A leucine on a strand of the target lies in the middle of the binding site, ringed by side chains from a nanobody's framework and loops. The target is a ferrous iron transporter FeoA-like domain-containing protein from Bacillota. All structures here are computer models, and the effects on binding are predicted from them rather than measured.

Target sequence: MANKPLPLSNLAVGTKGKVESILIDGLLRRRLLDLGVVPGSVIEVVRVSPNGDPTAYLIKGALIGLRENEAKHILVHPI

Starting nanobody: EVQLVESGGGLVQPGGSLTLSCAASGFTVSDAVMAWYRQAPGKKRELVAGIFHGDYTLYMDSVKGRFTISRDNAKNSVYLQMNSLRAEDTAVYYCAAWLYGRGGEMYWGQGTLVTVSS

A model of the two together, with the target as the first chain:
């Protein structure tokens, strides 16, 4: 049975994903690491904007927003 | 320069009400994920309420029905209306902003103290 990670941007609102890898570079990567977003972290999908982008996420007790072109580079396992 | 300035904290009796204000400068509040967090003595800072695009709101379970977050774009401000206050709501309350267009940076105010006591 294949256990492939999904882009975070593919997770449905109200579901959670456990981080496998973070493929974002640059300043955003640093900000996520500072918030404790590492492999093994749990991210909850809170709300999608009315136009489909950006999406609000809850991680490590912080409420953050990511655009699809950012979130697709965080690979997660649905849990 | 991004700044968040909280105000409205104070001493209030149980069952009372307070309105906290967060005046933002250096960015437009409608372009951010705005939130209130609180930190009680000896506890970790925790999310209380958030407001995002389309005026969607999120609340922690213990404050639902008692607290209301709102945004006034003309004043570039966010508010937290706190009703039916309880002793366990005693904390320093922080306004925070997550800015999409700046590499996903989180900014914090200096905090305003709310004390709920007889």
């Amino acid at each position: 049975m294949a256990n492939k990670p999904l882009p975070l941007s593919n997770l449905a609102v109200g579901t959670k994903g456990k981080v496998e890898s973070i493929l974002i570079d640059g300043l955003l990567r640093r900000r996520l690491l500072d918030l404790g977003v590492v492999p093994g972290s749990v991210i909850e999908v809170v709300r999608v904007s009315p136009n489909g982008d950006p999406t609000a996420y809850l991680i490590k007790g912080a409420l953050i927003g990511l655009r699809e072109n950012e979130a697709k580079h965080i690979l997660v396992h649905p849990i | 320069e991004v700044q968040l300035v909280e105000s409205g904290g104070g001493l209030v009796q149980p069952g009372g009400s307070l309105t906290l204000s967060c005046a933002a400068s250096g960015f437009t509040v409608s372009d951010a994920v705005m939130a209130w967090y609180r930190q009680a003595p000896g506890k970790k800072r925790e999310l209380v309420a958030g407001i995002f695009h389309g005026d969607y709101t999120l609340y922690m379970d213990s404050v639902k029905g008692r607290f209301t977050i709102s945004r006034d774009n003309a004043k570039n401000s966010v508010y937290l209306q706190m009703n039916s206050l309880r002793a366990e709501d005693t904390a320093v309350y922080y306004c925070a902003a997550w800015l999409y267009g700046r590499g996903g940076e989180m900014y914090w105010g200096q905090g305003t103290l709310v004390t709920v006591s007889s």

Residues are numbered sequentially along each chain, without an antibody scheme. The central leucine is target Leu63, and it meets binder Val33, Leu47, Phe52 and Leu58, while binder Tyr37 hydrogen-bonds to its backbone. CDR2 covers target Val46, Arg47 and the following loop, and CDR3 reaches the helical residues Leu28, Arg31 and Leu35. Each variant is made from the best design so far, called the baseline, and compared with it.

V33P/F52Y changes binder Val33, which rests on target Leu63, and Phe52, which lies against target Val46, Arg47, Ala56 and Leu63. The result is predicted to be a far worse binder. No reliable pose emerges, so contacts cannot explain the loss. Proline may distort CDR1, or the added hydroxyl may fit poorly.

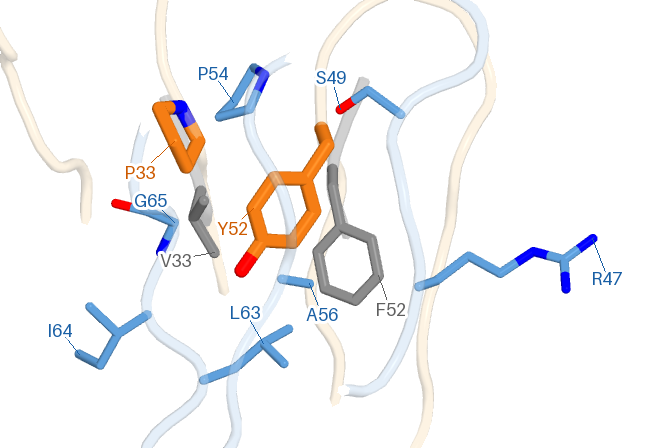
V33P/F52Y is shown with old side chains in gray, new ones in orange and target residues, including Arg47, Ala56 and Leu63, in blue. Dashes in these pictures mark polar contacts in a single prediction; a bond that most other predictions lack is treated as absent in the text.

F52L/E105Q replaces the same phenylalanine along with binder Glu105, which forms a salt bridge with target Arg31. Modelled binding holds about steady, and the baseline stays. Leu52 keeps Arg47, Ala56 and Leu63 but lets go of Val46, Gln105 hydrogen-bonds to Arg31, and binder Tyr56 leaves target Pro50. Neither the aromatic ring nor the salt bridge appears essential.

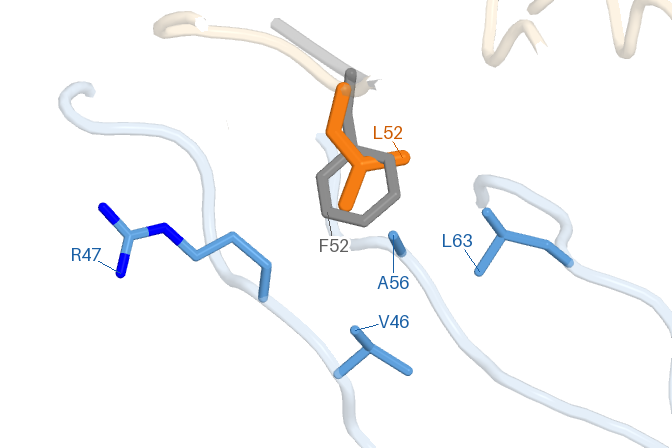
F52L is shown beside target Val46, Arg47, Ala56 and Leu63.

V33T/Y100W alters the valine on target Leu63 and binder Tyr100, which sits against target Pro54 and Gly65. Predicted binding is greatly diminished, and the binder cannot be placed with confidence. Threonine has valine's shape but brings a hydroxyl to a nonpolar contact, while tryptophan needs more room than tyrosine. Either could be responsible.

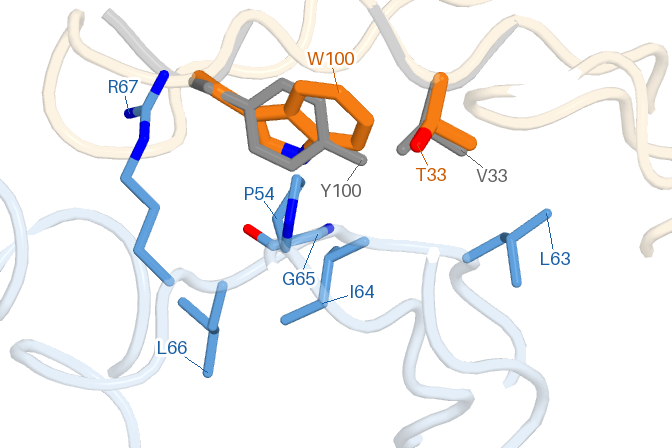
V33T/Y100W is laid onto the baseline pose near target Pro54, Leu63 and Gly65.

G50N adds a side chain at binder Gly50, which only grazes target Leu63. Computed affinity worsens sharply, leaving no dependable pose. Since this change stands alone, the loss belongs to it. There is probably too little room for asparagine so close to Leu63.

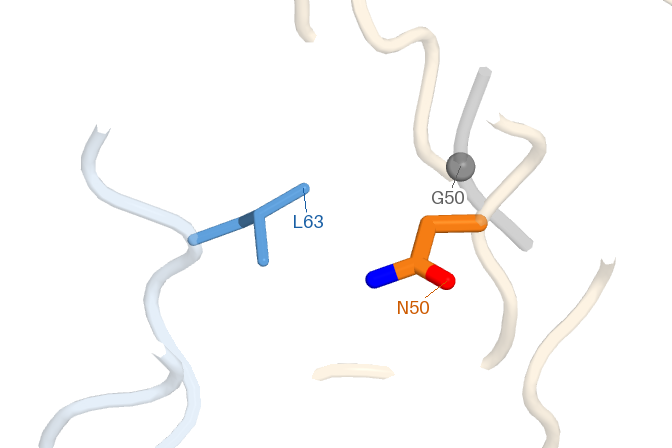
G50N is shown next to target Leu63.

V33N/G103L changes the valine on target Leu63 together with binder Gly103, which brushes target Leu27, Leu28 and Arg31. This is expected to be a much poorer binder. Its placement is uncertain, but an amide may suit the leucine surface badly, or a long side chain at 103 may disturb CDR3.

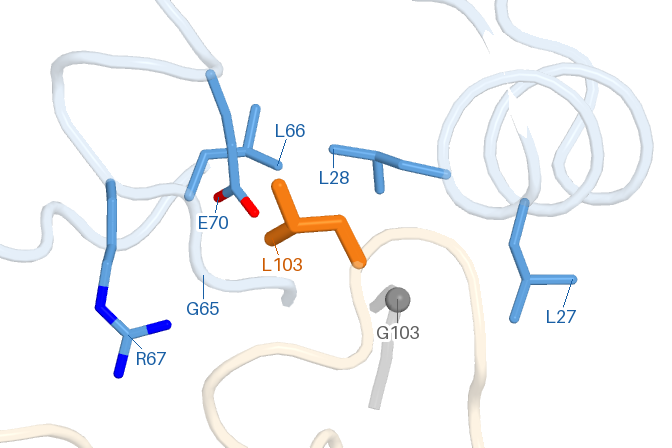
G103L is laid onto the baseline pose near target Leu27, Leu28 and Arg67.

V33Q/W98L replaces that valine and binder Trp98, which contacts target Leu28, Leu35, Ile64 and Gly65 and hydrogen-bonds to the Gly65 backbone. Binding drops steeply in the model, with no trustworthy pose. Leucine can neither span the indole's surface nor supply its hydrogen bond. That is a plausible cost, although the polar glutamine may also contribute.

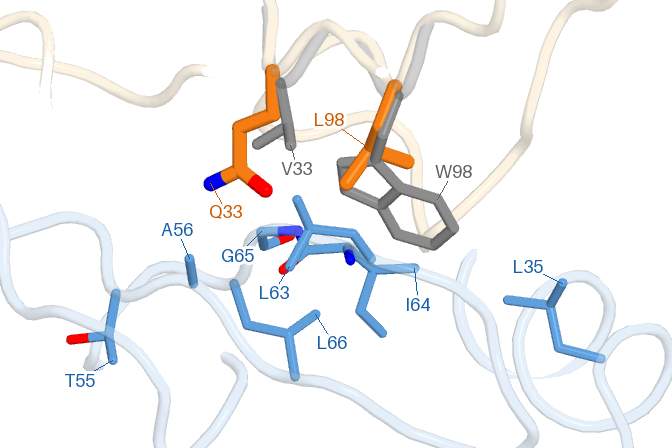
V33Q/W98L is laid onto the baseline pose beside target Leu35, Leu63, Ile64 and Gly65.

F52W/R102L enlarges the ring lying on target Val46, Arg47, Ala56 and Leu63, and replaces binder Arg102, which scarcely reaches target Leu27. Predicted binding is diminished. Trp52 keeps the same partners, but the pose shifts, binder Tyr56 loses target Pro50, and Leu102 finds no lasting contact. The larger ring may fit only by displacing the binder.

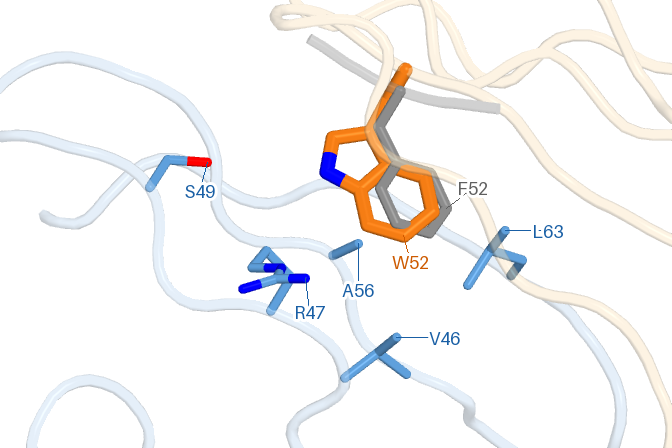
F52W is shown among target Val46, Arg47, Ala56 and Leu63.

L58Y changes binder Leu58, which touches target Val46 and Leu63. Computed affinity improves, and this variant becomes the baseline. Tyr58 rests on Val46 and gives up Leu63, while over in CDR3 the backbone of Gly104 gains a hydrogen bond to target Arg31. The local contacts do not explain the gain, which may come from a small resettling of the interface.

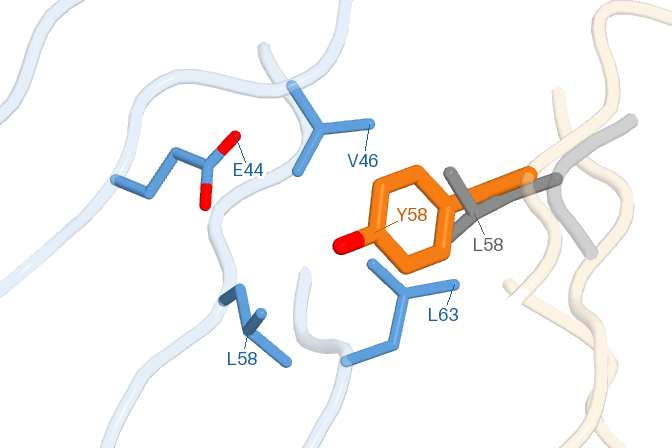
Binder change L58Y is shown with the target's Glu44, Val46, Leu58 and Leu63.

V33W/H53V alters the valine on target Leu63 and binder His53, which lies against target Ser49 and Pro54. The prediction is a far weaker binder without a settled pose. Tryptophan may overfill the centre of the site, and valine lacks the reach and polar atoms of histidine.

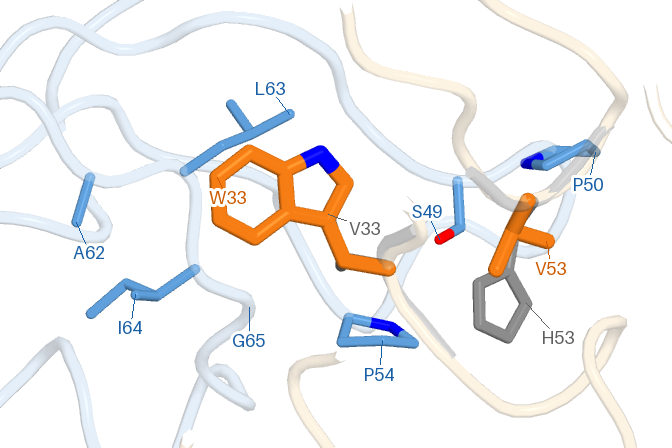
V33W/H53V is laid onto the baseline pose near target Ser49, Pro54 and Leu63.

V33I/F52I puts isoleucine in place of both the valine on target Leu63 and the phenylalanine on target Val46, Arg47, Ala56 and Leu63. Modelled binding rises, and both changes join L58Y in the baseline. Ile33 now reaches target Ala56 and Ile64 as well as Leu63. Ile52 retains all but Val46, and binder Tyr56 leaves target Pro50. The extra carbon at 33 probably fills nonpolar space while preserving valine's branching, though the effects of the two changes cannot be separated.

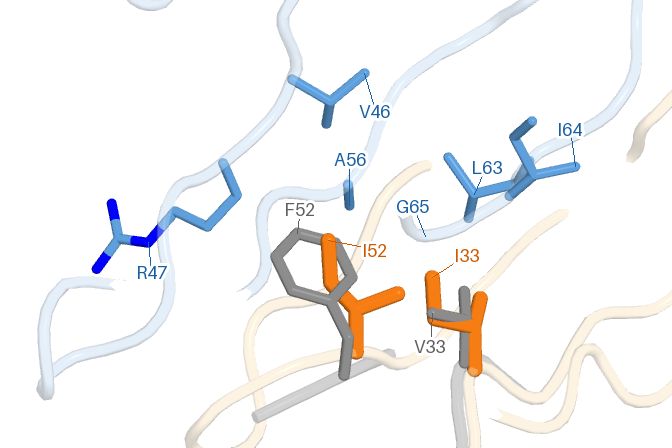
V33I/F52I is shown against target Arg47, Ala56, Leu63 and Ile64.

H53D/Y56D brings two acids into CDR2. In this baseline, binder His53 touches target Arg47, Ser49 and Pro54 and hydrogen-bonds to Ser49, while binder Tyr56 lies along Arg47. Predicted affinity worsens. Asp56 stays against Arg47 and forms a salt bridge with it, but Asp53 keeps only the hydrogen bond. The new charge pair apparently fails to repay the lost ring packing and the cost of drawing carboxylates out of water.

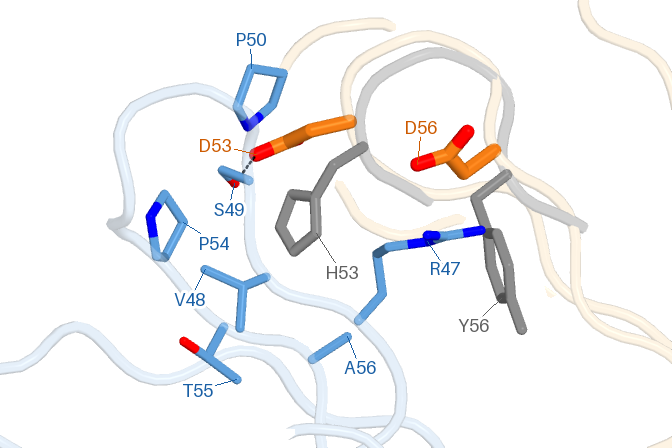
H53D/Y56D is shown with target Arg47, Ser49 and Pro54.

I33W/Y100D replaces binder Ile33, nestled against target Ala56, Leu63 and Ile64, and Tyr100, on target Pro54 and Gly65. A far worse binder is expected, and no convincing pose is found. Both variants with Trp33 fare badly, which suggests crowding, but losing the tyrosine ring could matter too.

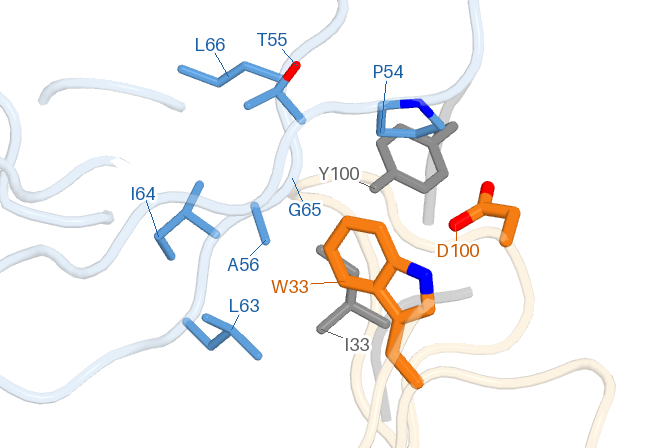
I33W/Y100D is shown near target Pro54, Ala56, Leu63 and Gly65.

G103P/E105R changes binder Gly103, whose backbone now hydrogen-bonds to that of target Leu28, and reverses the charge of Glu105, the salt-bridge partner of target Arg31. Binding rises in the model, and the baseline takes on both changes. Pro103 nestles against target Leu27, Leu28 and Arg31, while Arg105 has no stable partner. The backbone of binder Gly101 gains a hydrogen bond to target Arg67, and binder Trp98 releases Leu28. Proline may stiffen the loop and offer the helix a nonpolar face, outweighing the lost salt bridge, but it is not tested alone.

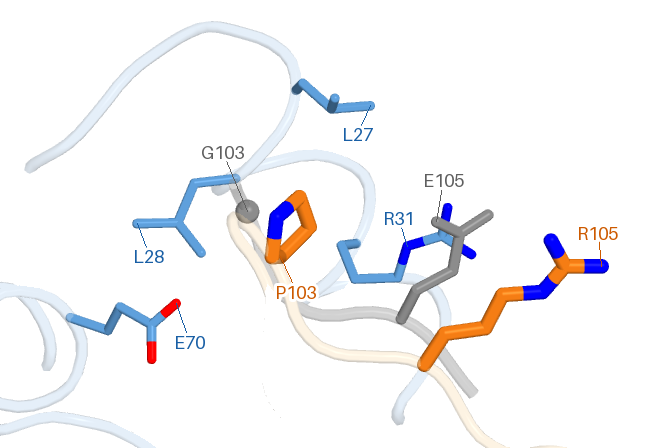
G103P/E105R is shown beside target Leu27, Leu28, Arg31 and Glu70.

H53D/Y56D is now applied to this baseline, where binder His53 hydrogen-bonds to the backbone of target Arg47 and Ser49 and contacts Ser49, Pro54, Thr55 and Ala56. Binder Tyr56 still lies along Arg47. Predicted binding is greatly diminished. Asp53 merely skims target Ser49 and Pro50, Asp56 touches Arg47 without a salt bridge, and binder Gly101 loses its bond to target Arg67. The same pair probably costs more here because the histidine is more fully engaged.

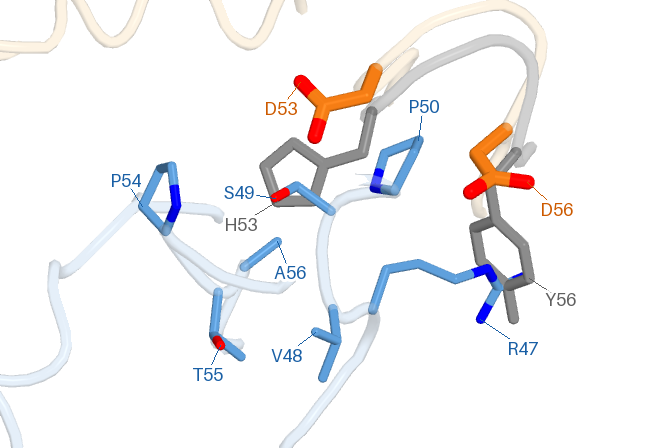
H53D/Y56D is shown with target Arg47, Ser49, Pro50, Pro54 and Thr55.

Y56D/L99P replaces the tyrosine on target Arg47 and binder Leu99, which has no regular contact with the target. Computed affinity worsens. Asp56 forms a salt bridge with Arg47, and Pro99 likewise finds no steady partner. Along CDR3, Tyr100 loses target Gly65, Gly101 its bond to target Arg67, and Pro103 its packing against target Arg31. Proline may bend the loop out of position, although removing Tyr56 could share the blame.

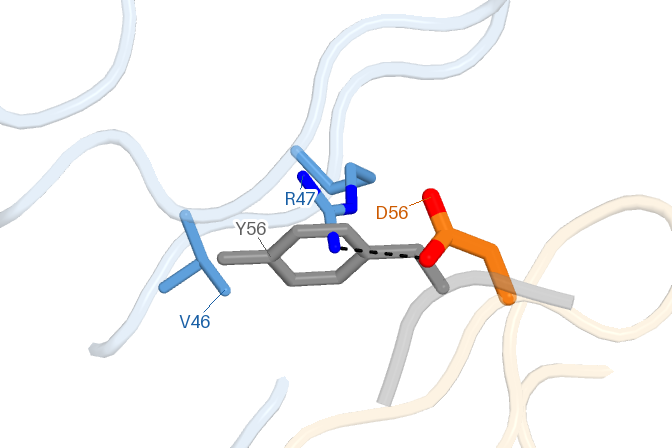
Y56D is shown beside target Val46 and Arg47.

Y58I changes binder Tyr58, which by now only brushes the target's Glu44, Val46 and Leu58. Predicted affinity is roughly maintained, so the baseline keeps tyrosine. Ile58 settles on Val46, and the backbone of binder Pro103 gains a hydrogen bond to target Arg31. In this setting the position seems to accept either an aromatic or a branched side chain.

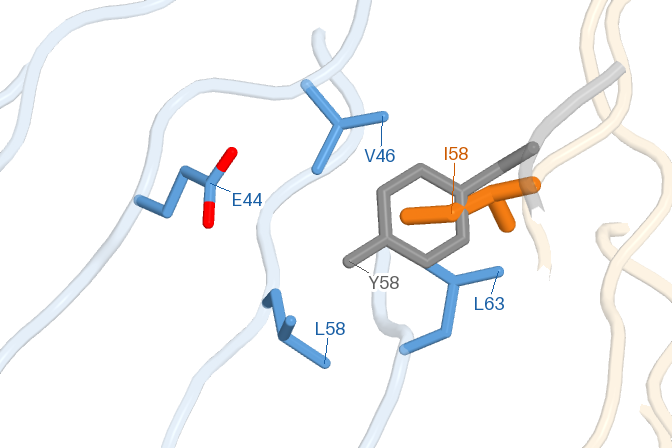
Binder change Y58I is shown with the target's Glu44, Val46, Leu58 and Leu63.

The best design overall carries V33I/F52I/L58Y/G103P/E105R. It is predicted to bind far better than the starting nanobody, and its interface is modelled with confidence.

Final nanobody: EVQLVESGGGLVQPGGSLTLSCAASGFTVSDAIMAWYRQAPGKKRELVAGIIHGDYTYYMDSVKGRFTISRDNAKNSVYLQMNSLRAEDTAVYYCAAWLYGRPGRMYWGQGTLVTVSS

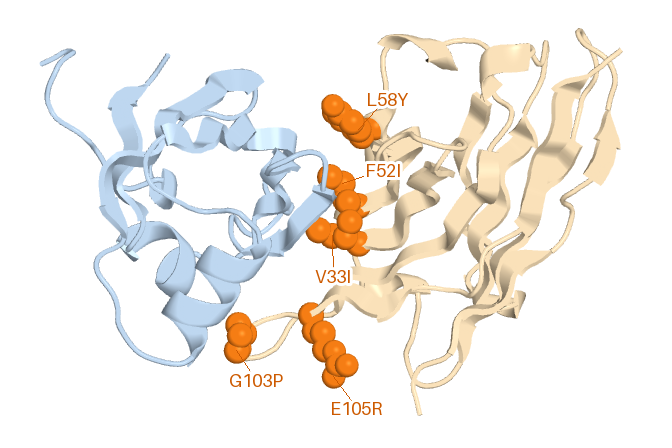
The whole final complex is shown with the target in pale blue, the binder in pale orange and the side chains that differ from the start as orange spheres.

For this target, the predictions favor a close, nonpolar fit around its Leu63, Ala56 and Ile64. Isoleucines at binder positions 33 and 52 provide that fit together, supported by Tyr37 and Leu47, with glycine preferred over asparagine at 50. Variants with a polar residue, proline or tryptophan at 33, or a larger ring at 52, all fare worse, though each also carries a second change.

Around that core, the predictions favor keeping binder His53 for packing and backbone hydrogen bonds near target Ser49, Tyr56 along target Arg47, and Trp98 and Tyr100 around target Gly65. At binder position 58, tyrosine improves on leucine, and isoleucine does about as well in the final setting. The target's Leu27, Leu28 and Arg31 are best served by Pro103, introduced with Arg105, and the original salt bridge appears dispensable. The predictions argue against trading CDR2 rings for aspartates, even when a salt bridge to Arg47 results, and they suggest caution with proline at binder position 99, where a residue with no steady contact of its own may still shape the loop.